User: The target is a short-chain dehydrogenase from Bacillota.

Target sequence: MPVHEFGIIDDFNIRKDYGYYAPKEYKCISVDDDLIQNLSESLKIMKSYFHSYDRSEFGLTYWGVTIIPPESLSLFYDVVVSSPHFKKSDELTDLAAKITQAKEEKKYMIHFGI

Starting nanobody, numbered sequentially along the chain: EVQLVESGGGLVQAGGSLRLFCAASGFTSSNSVYSWLRQAPGKRREWVALIESDGYTNYADSVKDRFTISRDNAKNTVSLQMNSLKPEDTAIYFCARADRGSTTAFAFLAVYWGQGTQVTVSS

This is the structural model for those sequences.
């Protein structure tokens, strides 16, 4: 089953190209694609970057890497916890915890698509 | 209608080279991203390389410096040059396309897939 991977970038470098598959480097948690698809409409207004900081976008990419800046994490959190699946999903509760951690530490998050 | 057709797969010895092609037809949007993905037996499908409409490319770490993605807009083709092949590169390789003009929030809502082409690298 396809999954999305979500992690935190401890030392964000605005000149680095993050567009390679490396979820282990960021201690990612996995979330099934079905759960992320349910969020897709709400995430389309979330400011992000695809692959590197100089590629401004919105939402999550299907392939490669999404970088999610700290200023987008409140919206990301709200979308995740508003999911009708949130209370029944360990994956979504783990994701909400990861978002909270990144927000508290004022760090960028990294997402690997399928 | 729209179609992606992969070709160029086959059997090759380790250390060898192979070039895959993806022919795209029926698409009307010019603002697109193409990707190659692969799936080995018993493993999840993994991303290999992408090429954006503006020429930006990037690669999975496992194939970086060995594989090169390119596109020819005149021929509506995308290719993947694979050098220094290893047995772990054995997989079905898929060409895929997303149109940025359809939906930018979630590319896989407007994603098209080819049927795949088998690459087998013998030791």
């Amino acid at each position: 089953m396809p999954v999305h991977e979500f992690g935190i970038i401890d030392d964000f470098n605005i000149r680095k190209d993050y567009g390679y598959y490396a979820p282990k480097e960021y201690k990612c948690i996995s979330v099934d694609d079905d759960l992320i698809q349910n969020l897709s409409e709400s995430l389309k207004i979330m400011k992000s970057y695809f692959h590197s900081y100089d590629r401004s976008e919105f939402g999550l990419t299907y392939w490669g890497v999404t970088i999610i800046p700290p200023e987008s994490l409140s919206l990301f959190y709200d979308v995740v916890v508003s999911s009708p699946h949130f209370k029944k999903s360990d994956e979504l509760t783990d994701l909400a915890a990861k978002i909270t951690q990144a927000k508290e530490e004022k760090k960028y998050m990294i997402h690997f698509g399928i | 209608e729209v179609q992606l057709v992969e070709s160029g797969g086959g059997l090759v010895q380790a250390g060898g080279s192979l070039r895959l092609f993806c022919a795209a037809s029926g698409f009307t949007s010019s603002n697109s991203v193409y990707s190659w993905l692969r799936q080995a037996p018993g493993k999840r499908r993994e991303w290999v390389a992408l090429i954006e409409s503006d020429g930006y490319t990037n690669y999975a770490d496992s194939v970086k410096d060995r594989f090169t993605i390119s596109r020819d807009n005149a021929k509506n083709t995308v290719s993947l040059q694979m050098n220094s092949l290893k047995p772990e590169d054995t997989a079905i390789y898929f060409c895929a396309r997303a149109d940025r003009g359809s939906t930018t929030a979630f590319a896989f809502l407007a994603v098209y897939w080819g049927q795949g082409t088998q690459v087998t690298v013998s030791s």

Expert: All structures and outcomes here come from computation, and none has been measured in an experiment.

User: What does serine in place of the binder's Arg100, in CDR3, do?

Expert: The mutant ranks lower than the starting design, which stays the baseline. Arg100 lies against target Phe50 and forms a salt bridge with Glu57, though it also sits near the like-charged Arg55. The serine mutant has no reliable pose, but such a short, neutral side chain probably supplies neither the packing nor the charge pairing.

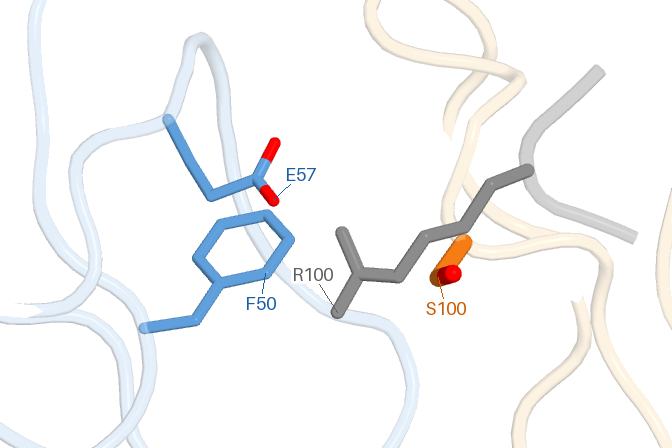
Serine (orange) in place of Arg100 (gray), laid onto the baseline pose, with target Phe50 and Glu57 in blue. In every panel, a dashed line is a polar contact in that particular model; the text follows the consensus of the predictions, so the two can differ.

User: And tryptophan in place of Val111, also in CDR3?

Expert: Predicted binding is weaker. Val111 rests against two target aromatics, Tyr62 and Trp63. The mutant cannot be placed with confidence; a likely reading is that the indole is too large for a space that suits valine.

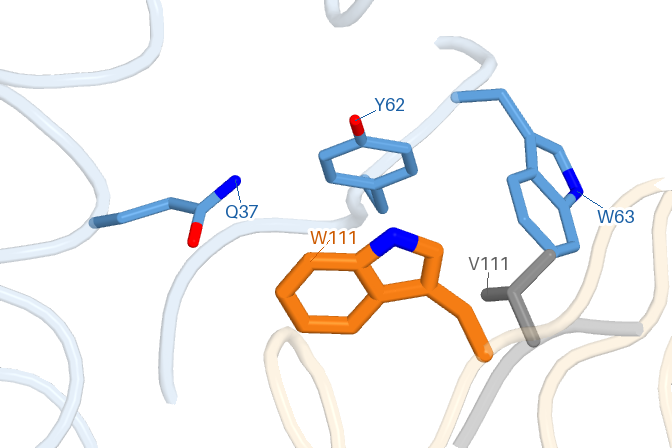
Tryptophan in place of Val111, with target Gln37, Tyr62 and Trp63.

User: What about phenylalanine in place of Tyr56, in CDR2?

Expert: It ranks about level with the baseline, so tyrosine stays. Tyr56 hydrogen-bonds to target Asp17 and lies against Asp17, His51 and Arg55. Phenylalanine keeps the ring without the hydroxyl, which suggests the hydrogen bond is dispensable, although the mutant's pose is uncertain.

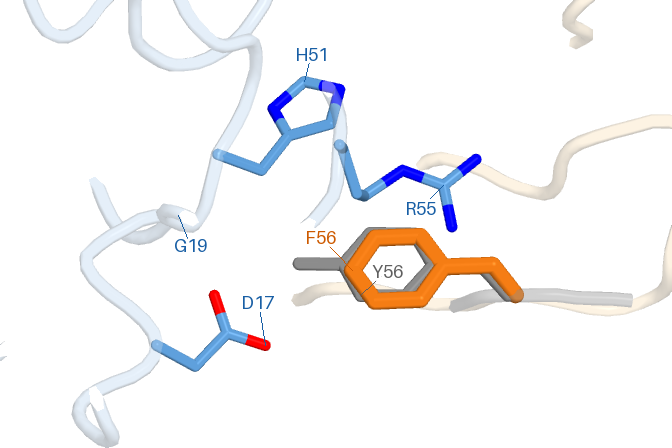
Phenylalanine in place of Tyr56, laid onto the baseline pose, with target Asp17, Gly19, His51 and Arg55.

User: How does leucine in place of Arg97, in CDR3, fare?

Expert: The modelled interaction gets weaker. Arg97 only grazes target Trp63, and the mutant has no dependable pose, so direct contacts do not explain the drop.

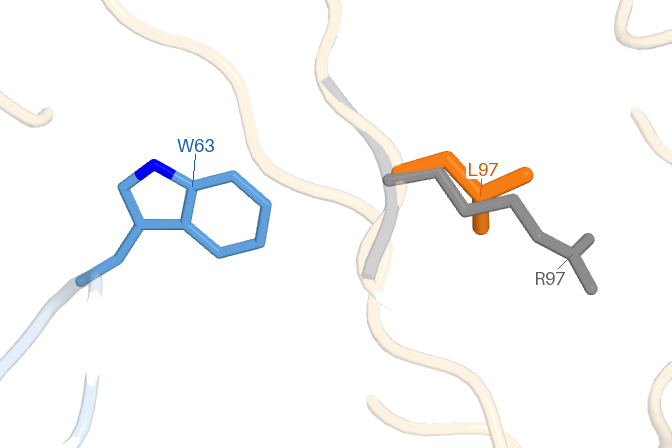
Leucine in place of Arg97, laid onto the baseline pose, with target Trp63.

User: What happens with alanine in place of Asn58, in CDR2?

Expert: Predicted binding is much stronger, and this mutant becomes the baseline. Asn58 hydrogen-bonds to target Asp17 and to the backbone of Gly19, and sits against that glycine. Alanine gives up both bonds and only brushes Gly19. Elsewhere, binder Arg100 is no longer close to the positive charge of target Arg55. Perhaps the smaller side chain lets the binder settle more comfortably, or the asparagine's bonds do not repay the cost of stripping water from its amide.

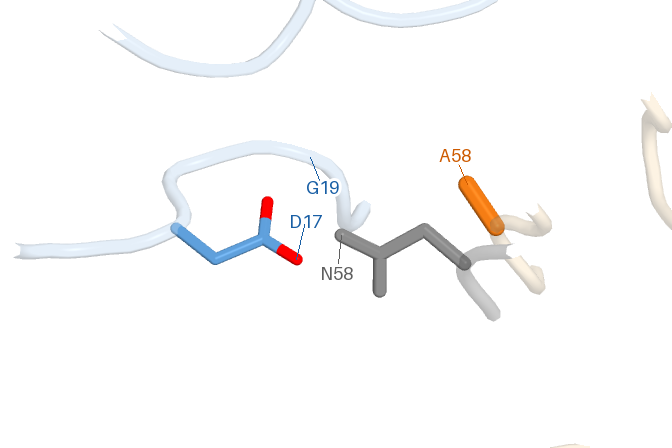
Alanine in place of Asn58, with target Asp17 and Gly19.

User: And tryptophan in place of Ser35, in CDR1?

Expert: This one ranks far worse. Ser35 is among several binder residues gathered around target Trp63. No trustworthy pose emerges for the mutant, but a bulky ring here plausibly takes up the room the target's own tryptophan needs.

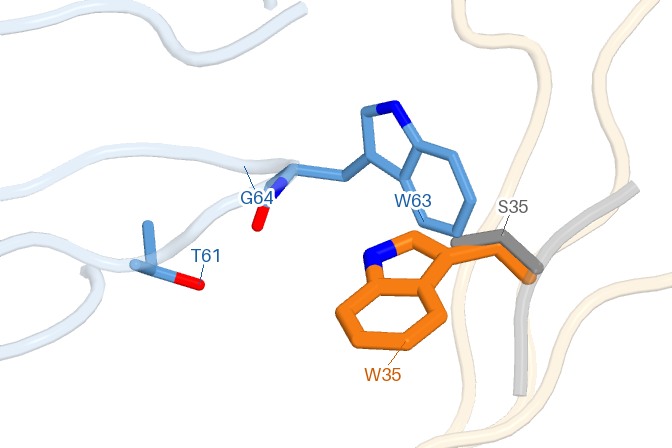
Tryptophan in place of Ser35, with target Thr61, Trp63 and Gly64.

User: What does leucine in place of Ala98, in CDR3, do?

Expert: It is predicted to improve binding, and it joins Ala58 in the baseline. Both alanine and leucine pack against target Trp63. The partner is unchanged, so the gain may come from the longer hydrophobic side chain covering the indole more fully.

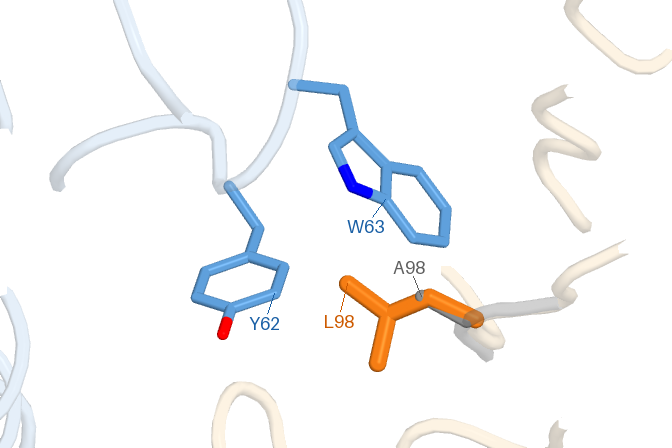
Leucine in place of Ala98, with target Tyr62 and Trp63.

User: How about glutamine in place of Ala105, further along CDR3?

Expert: The ranking hardly moves, and the replacement is not kept. Ala105 lightly touches Ser40, Glu41 and Lys44 on a target helix. Glutamine finds no lasting partner, and binder Phe108 loses its contact with target Thr61. The new amide probably faces solvent.

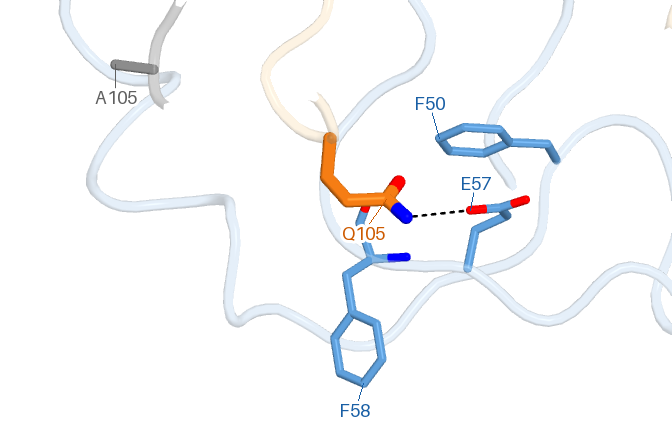
Glutamine in place of Ala105, with the baseline binder laid onto the new pose, and target Phe50, Glu57 and Phe58.

User: And tryptophan in place of Ala96, at the start of CDR3?

Expert: The modelled interaction gets much weaker. The methyl group of Ala96 sits directly against target Trp63. The mutant lacks a reliable pose, and the likely cause is that a double ring cannot fit where that methyl does.

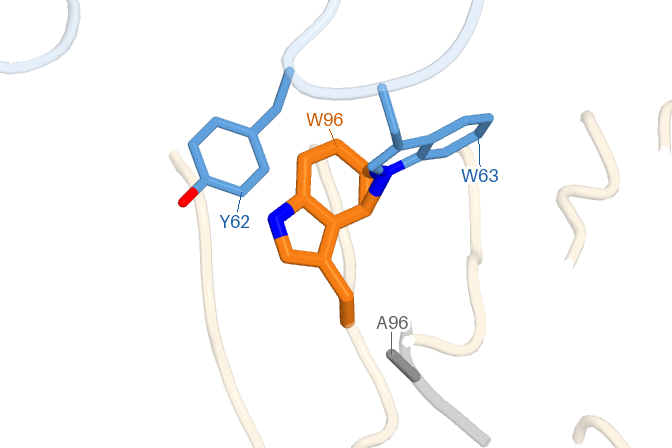
Tryptophan in place of Ala96, with target Tyr62 and Trp63.

User: What about arginine in place of Thr103, in CDR3?

Expert: Predicted binding is about the same, so the baseline stands. Thr103 just reaches target Lys44, while arginine just reaches Phe58 instead. One marginal contact replaces another, and the added charge forms no salt bridge with the target.

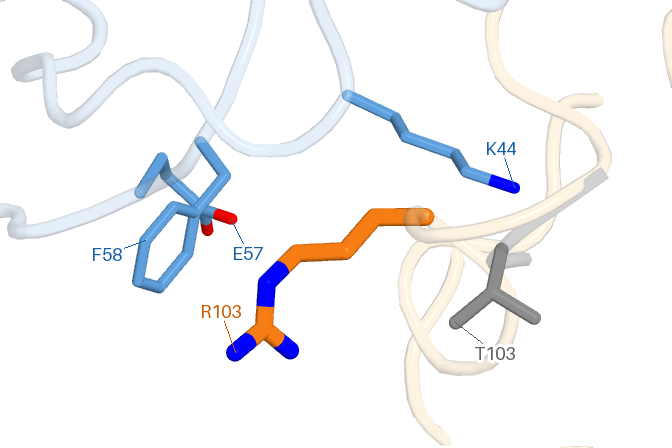
Arginine in place of Thr103, with target Lys44, Glu57 and Phe58.

User: How does tyrosine in place of the binder's Ala96 fare?

Expert: It ranks far lower. Alanine nestles against target Trp63, whereas the tyrosine mutant cannot be confidently positioned. Together with the tryptophan result, this suggests the position has no room for a large aromatic side chain.

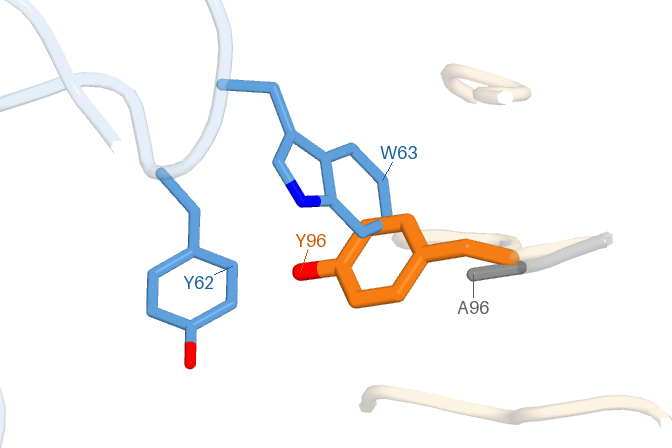
Tyrosine in place of Ala96, laid onto the baseline pose, with target Tyr62 and Trp63.

User: And valine in place of Thr104, in CDR3?

Expert: The modelled interaction is essentially unchanged, and threonine stays. Thr104 skims target Glu41 and Lys44; valine, similar in shape but without the hydroxyl, makes no persistent contact. Those light touches seem to contribute little.

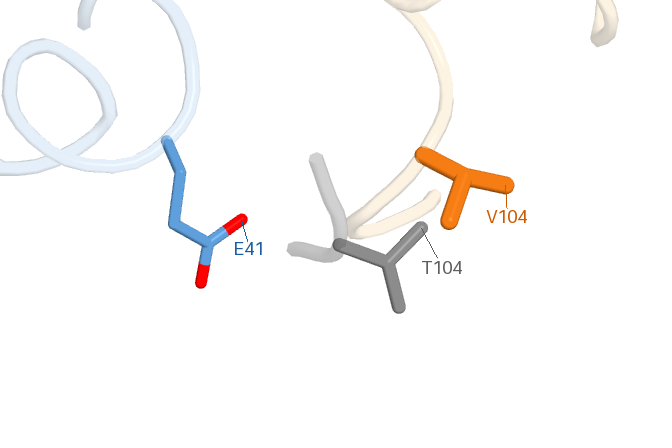
Valine in place of Thr104, with target Glu41.

User: What does isoleucine in place of the binder's Arg97 do?

Expert: It is predicted to impair binding severely. Either residue only grazes target Trp63, but contacts shift elsewhere. Binder Leu98 gains packing against target Tyr62, while binder Tyr56 stops packing against Asp17, binder Arg100 loses a hydrogen bond to Thr61, and binder Phe108 comes away from Leu60. Arg97 may therefore act indirectly, supporting the shape of CDR3 and the way the binder sits.

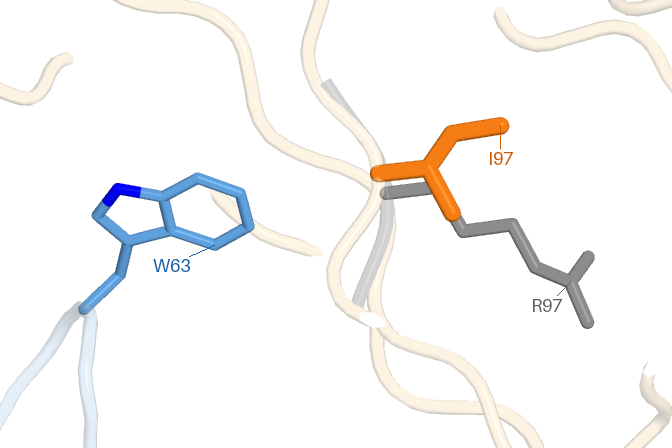
Isoleucine in place of Arg97, with target Trp63.

User: What about phenylalanine in place of Ser102, in CDR3?

Expert: It ranks about the same and is not carried forward. Neither side chain holds a contact with the target, so the added ring apparently has nothing there to lean on.

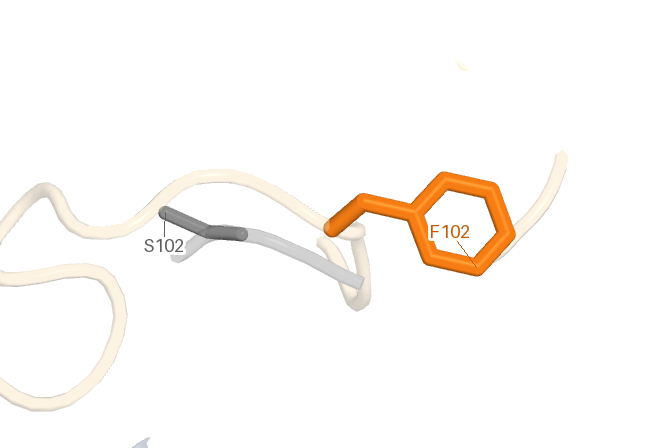
Phenylalanine in place of Ser102, with the baseline binder laid onto the new pose and no target residue near enough to draw.

User: How does leucine in place of Arg97 fare now that the binder carries Ala58 and Leu98?

Expert: Again it ranks worse. Leucine, like arginine, only brushes target Trp63, and binder Phe108 loses its packing against target Leu60 and Thr61. This fits an indirect role for the arginine. The penalty is smaller than with isoleucine, whose branch next to the backbone may disturb the loop more.

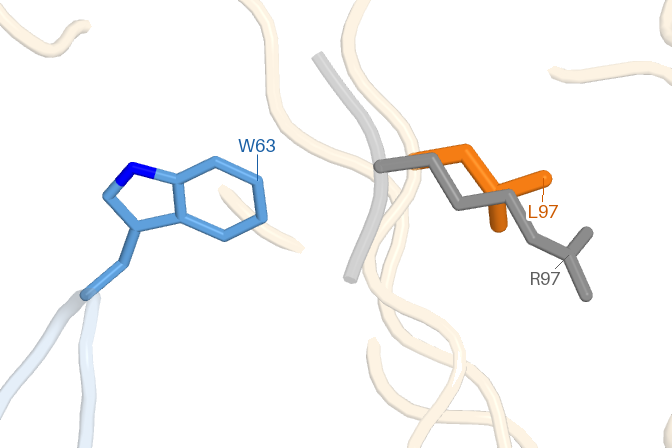
Leucine in place of Arg97, with target Trp63.

User: And valine in place of the binder's Arg100?

Expert: Predicted binding is far weaker. In this baseline, Arg100 lies against target Phe50 and hydrogen-bonds to Thr61. Valine keeps no stable target contact, and binder Phe108 loses its contact with target Leu60. A salt bridge gained between binder Glu52 and target Arg55 does not compensate. As with serine, the side chain probably lacks the reach and the guanidinium group that serve this position.

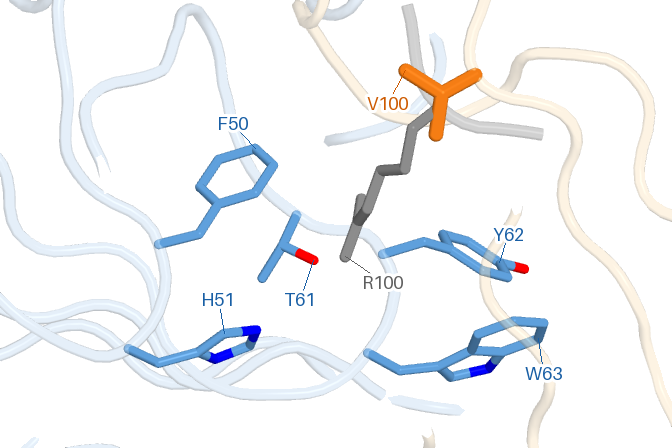
Valine in place of Arg100, with target Phe50, His51, Thr61, Tyr62 and Trp63.

User: What happens with glycine in place of the binder's Thr104?

Expert: The mutant ranks level with the baseline, which stays. Threonine skims target Glu41 and Lys44, and glycine only Lys44. Binder Phe108 also loses its packing against target Leu60, Thr61 and Tyr62. The contacts do not explain why that costs so little, and it cautions against blaming other drops on Phe108 alone.

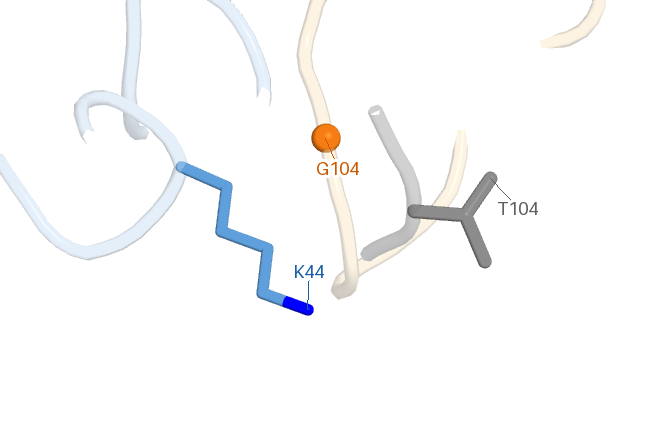
Glycine in place of Thr104, with the baseline binder laid onto the new pose, and target Lys44.

User: Which design is best overall?

Expert: The one with alanine in place of Asn58 and leucine in place of Ala98. It ranks far higher than the start, and its interface is predicted with moderate confidence.

Its sequence: EVQLVESGGGLVQAGGSLRLFCAASGFTSSNSVYSWLRQAPGKRREWVALIESDGYTAYADSVKDRFTISRDNAKNTVSLQMNSLKPEDTAIYFCARLDRGSTTAFAFLAVYWGQGTQVTVSS

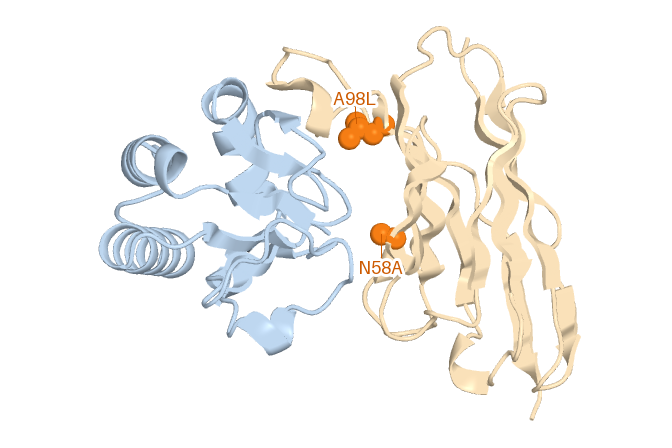
The whole final complex, with the target pale blue, the binder pale orange, and binder Ala58 and Leu98 as orange spheres.

User: What does this target want from a binder?

Expert: The predictions favor a fitted, largely hydrophobic pocket around target Trp63, lined by binder Val33, Ser35, Leu37, Trp47, Leu50, Ala96, Leu98 and Val111. The preferred size differs by position: small at 35 and 96, compact at 111, and leucine over alanine at 98.

Beside that pocket, they favor arginine at binder position 100, reaching target Phe50 and Thr61, and arginine at 97, probably as structural support. In CDR2, Glu52 hydrogen-bonds to target His51, Asp54 pairs with target Arg55, and Tyr56 lies against both and against Asp17, though phenylalanine ranks similarly. Alanine is preferred at binder position 58, despite the hydrogen bonds asparagine offers. Binder Phe108 and Leu109 cover the target helix around Gln37, with Phe108 also reaching Leu60 to Tyr62, but neither is tested by a replacement.

The predictions argue against large aromatics at binder positions 35, 96 and 111, leucine or isoleucine at 97, and short side chains at 100. The replacements tried from 102 to 105, at the fringe of the interface, bring no predicted gain.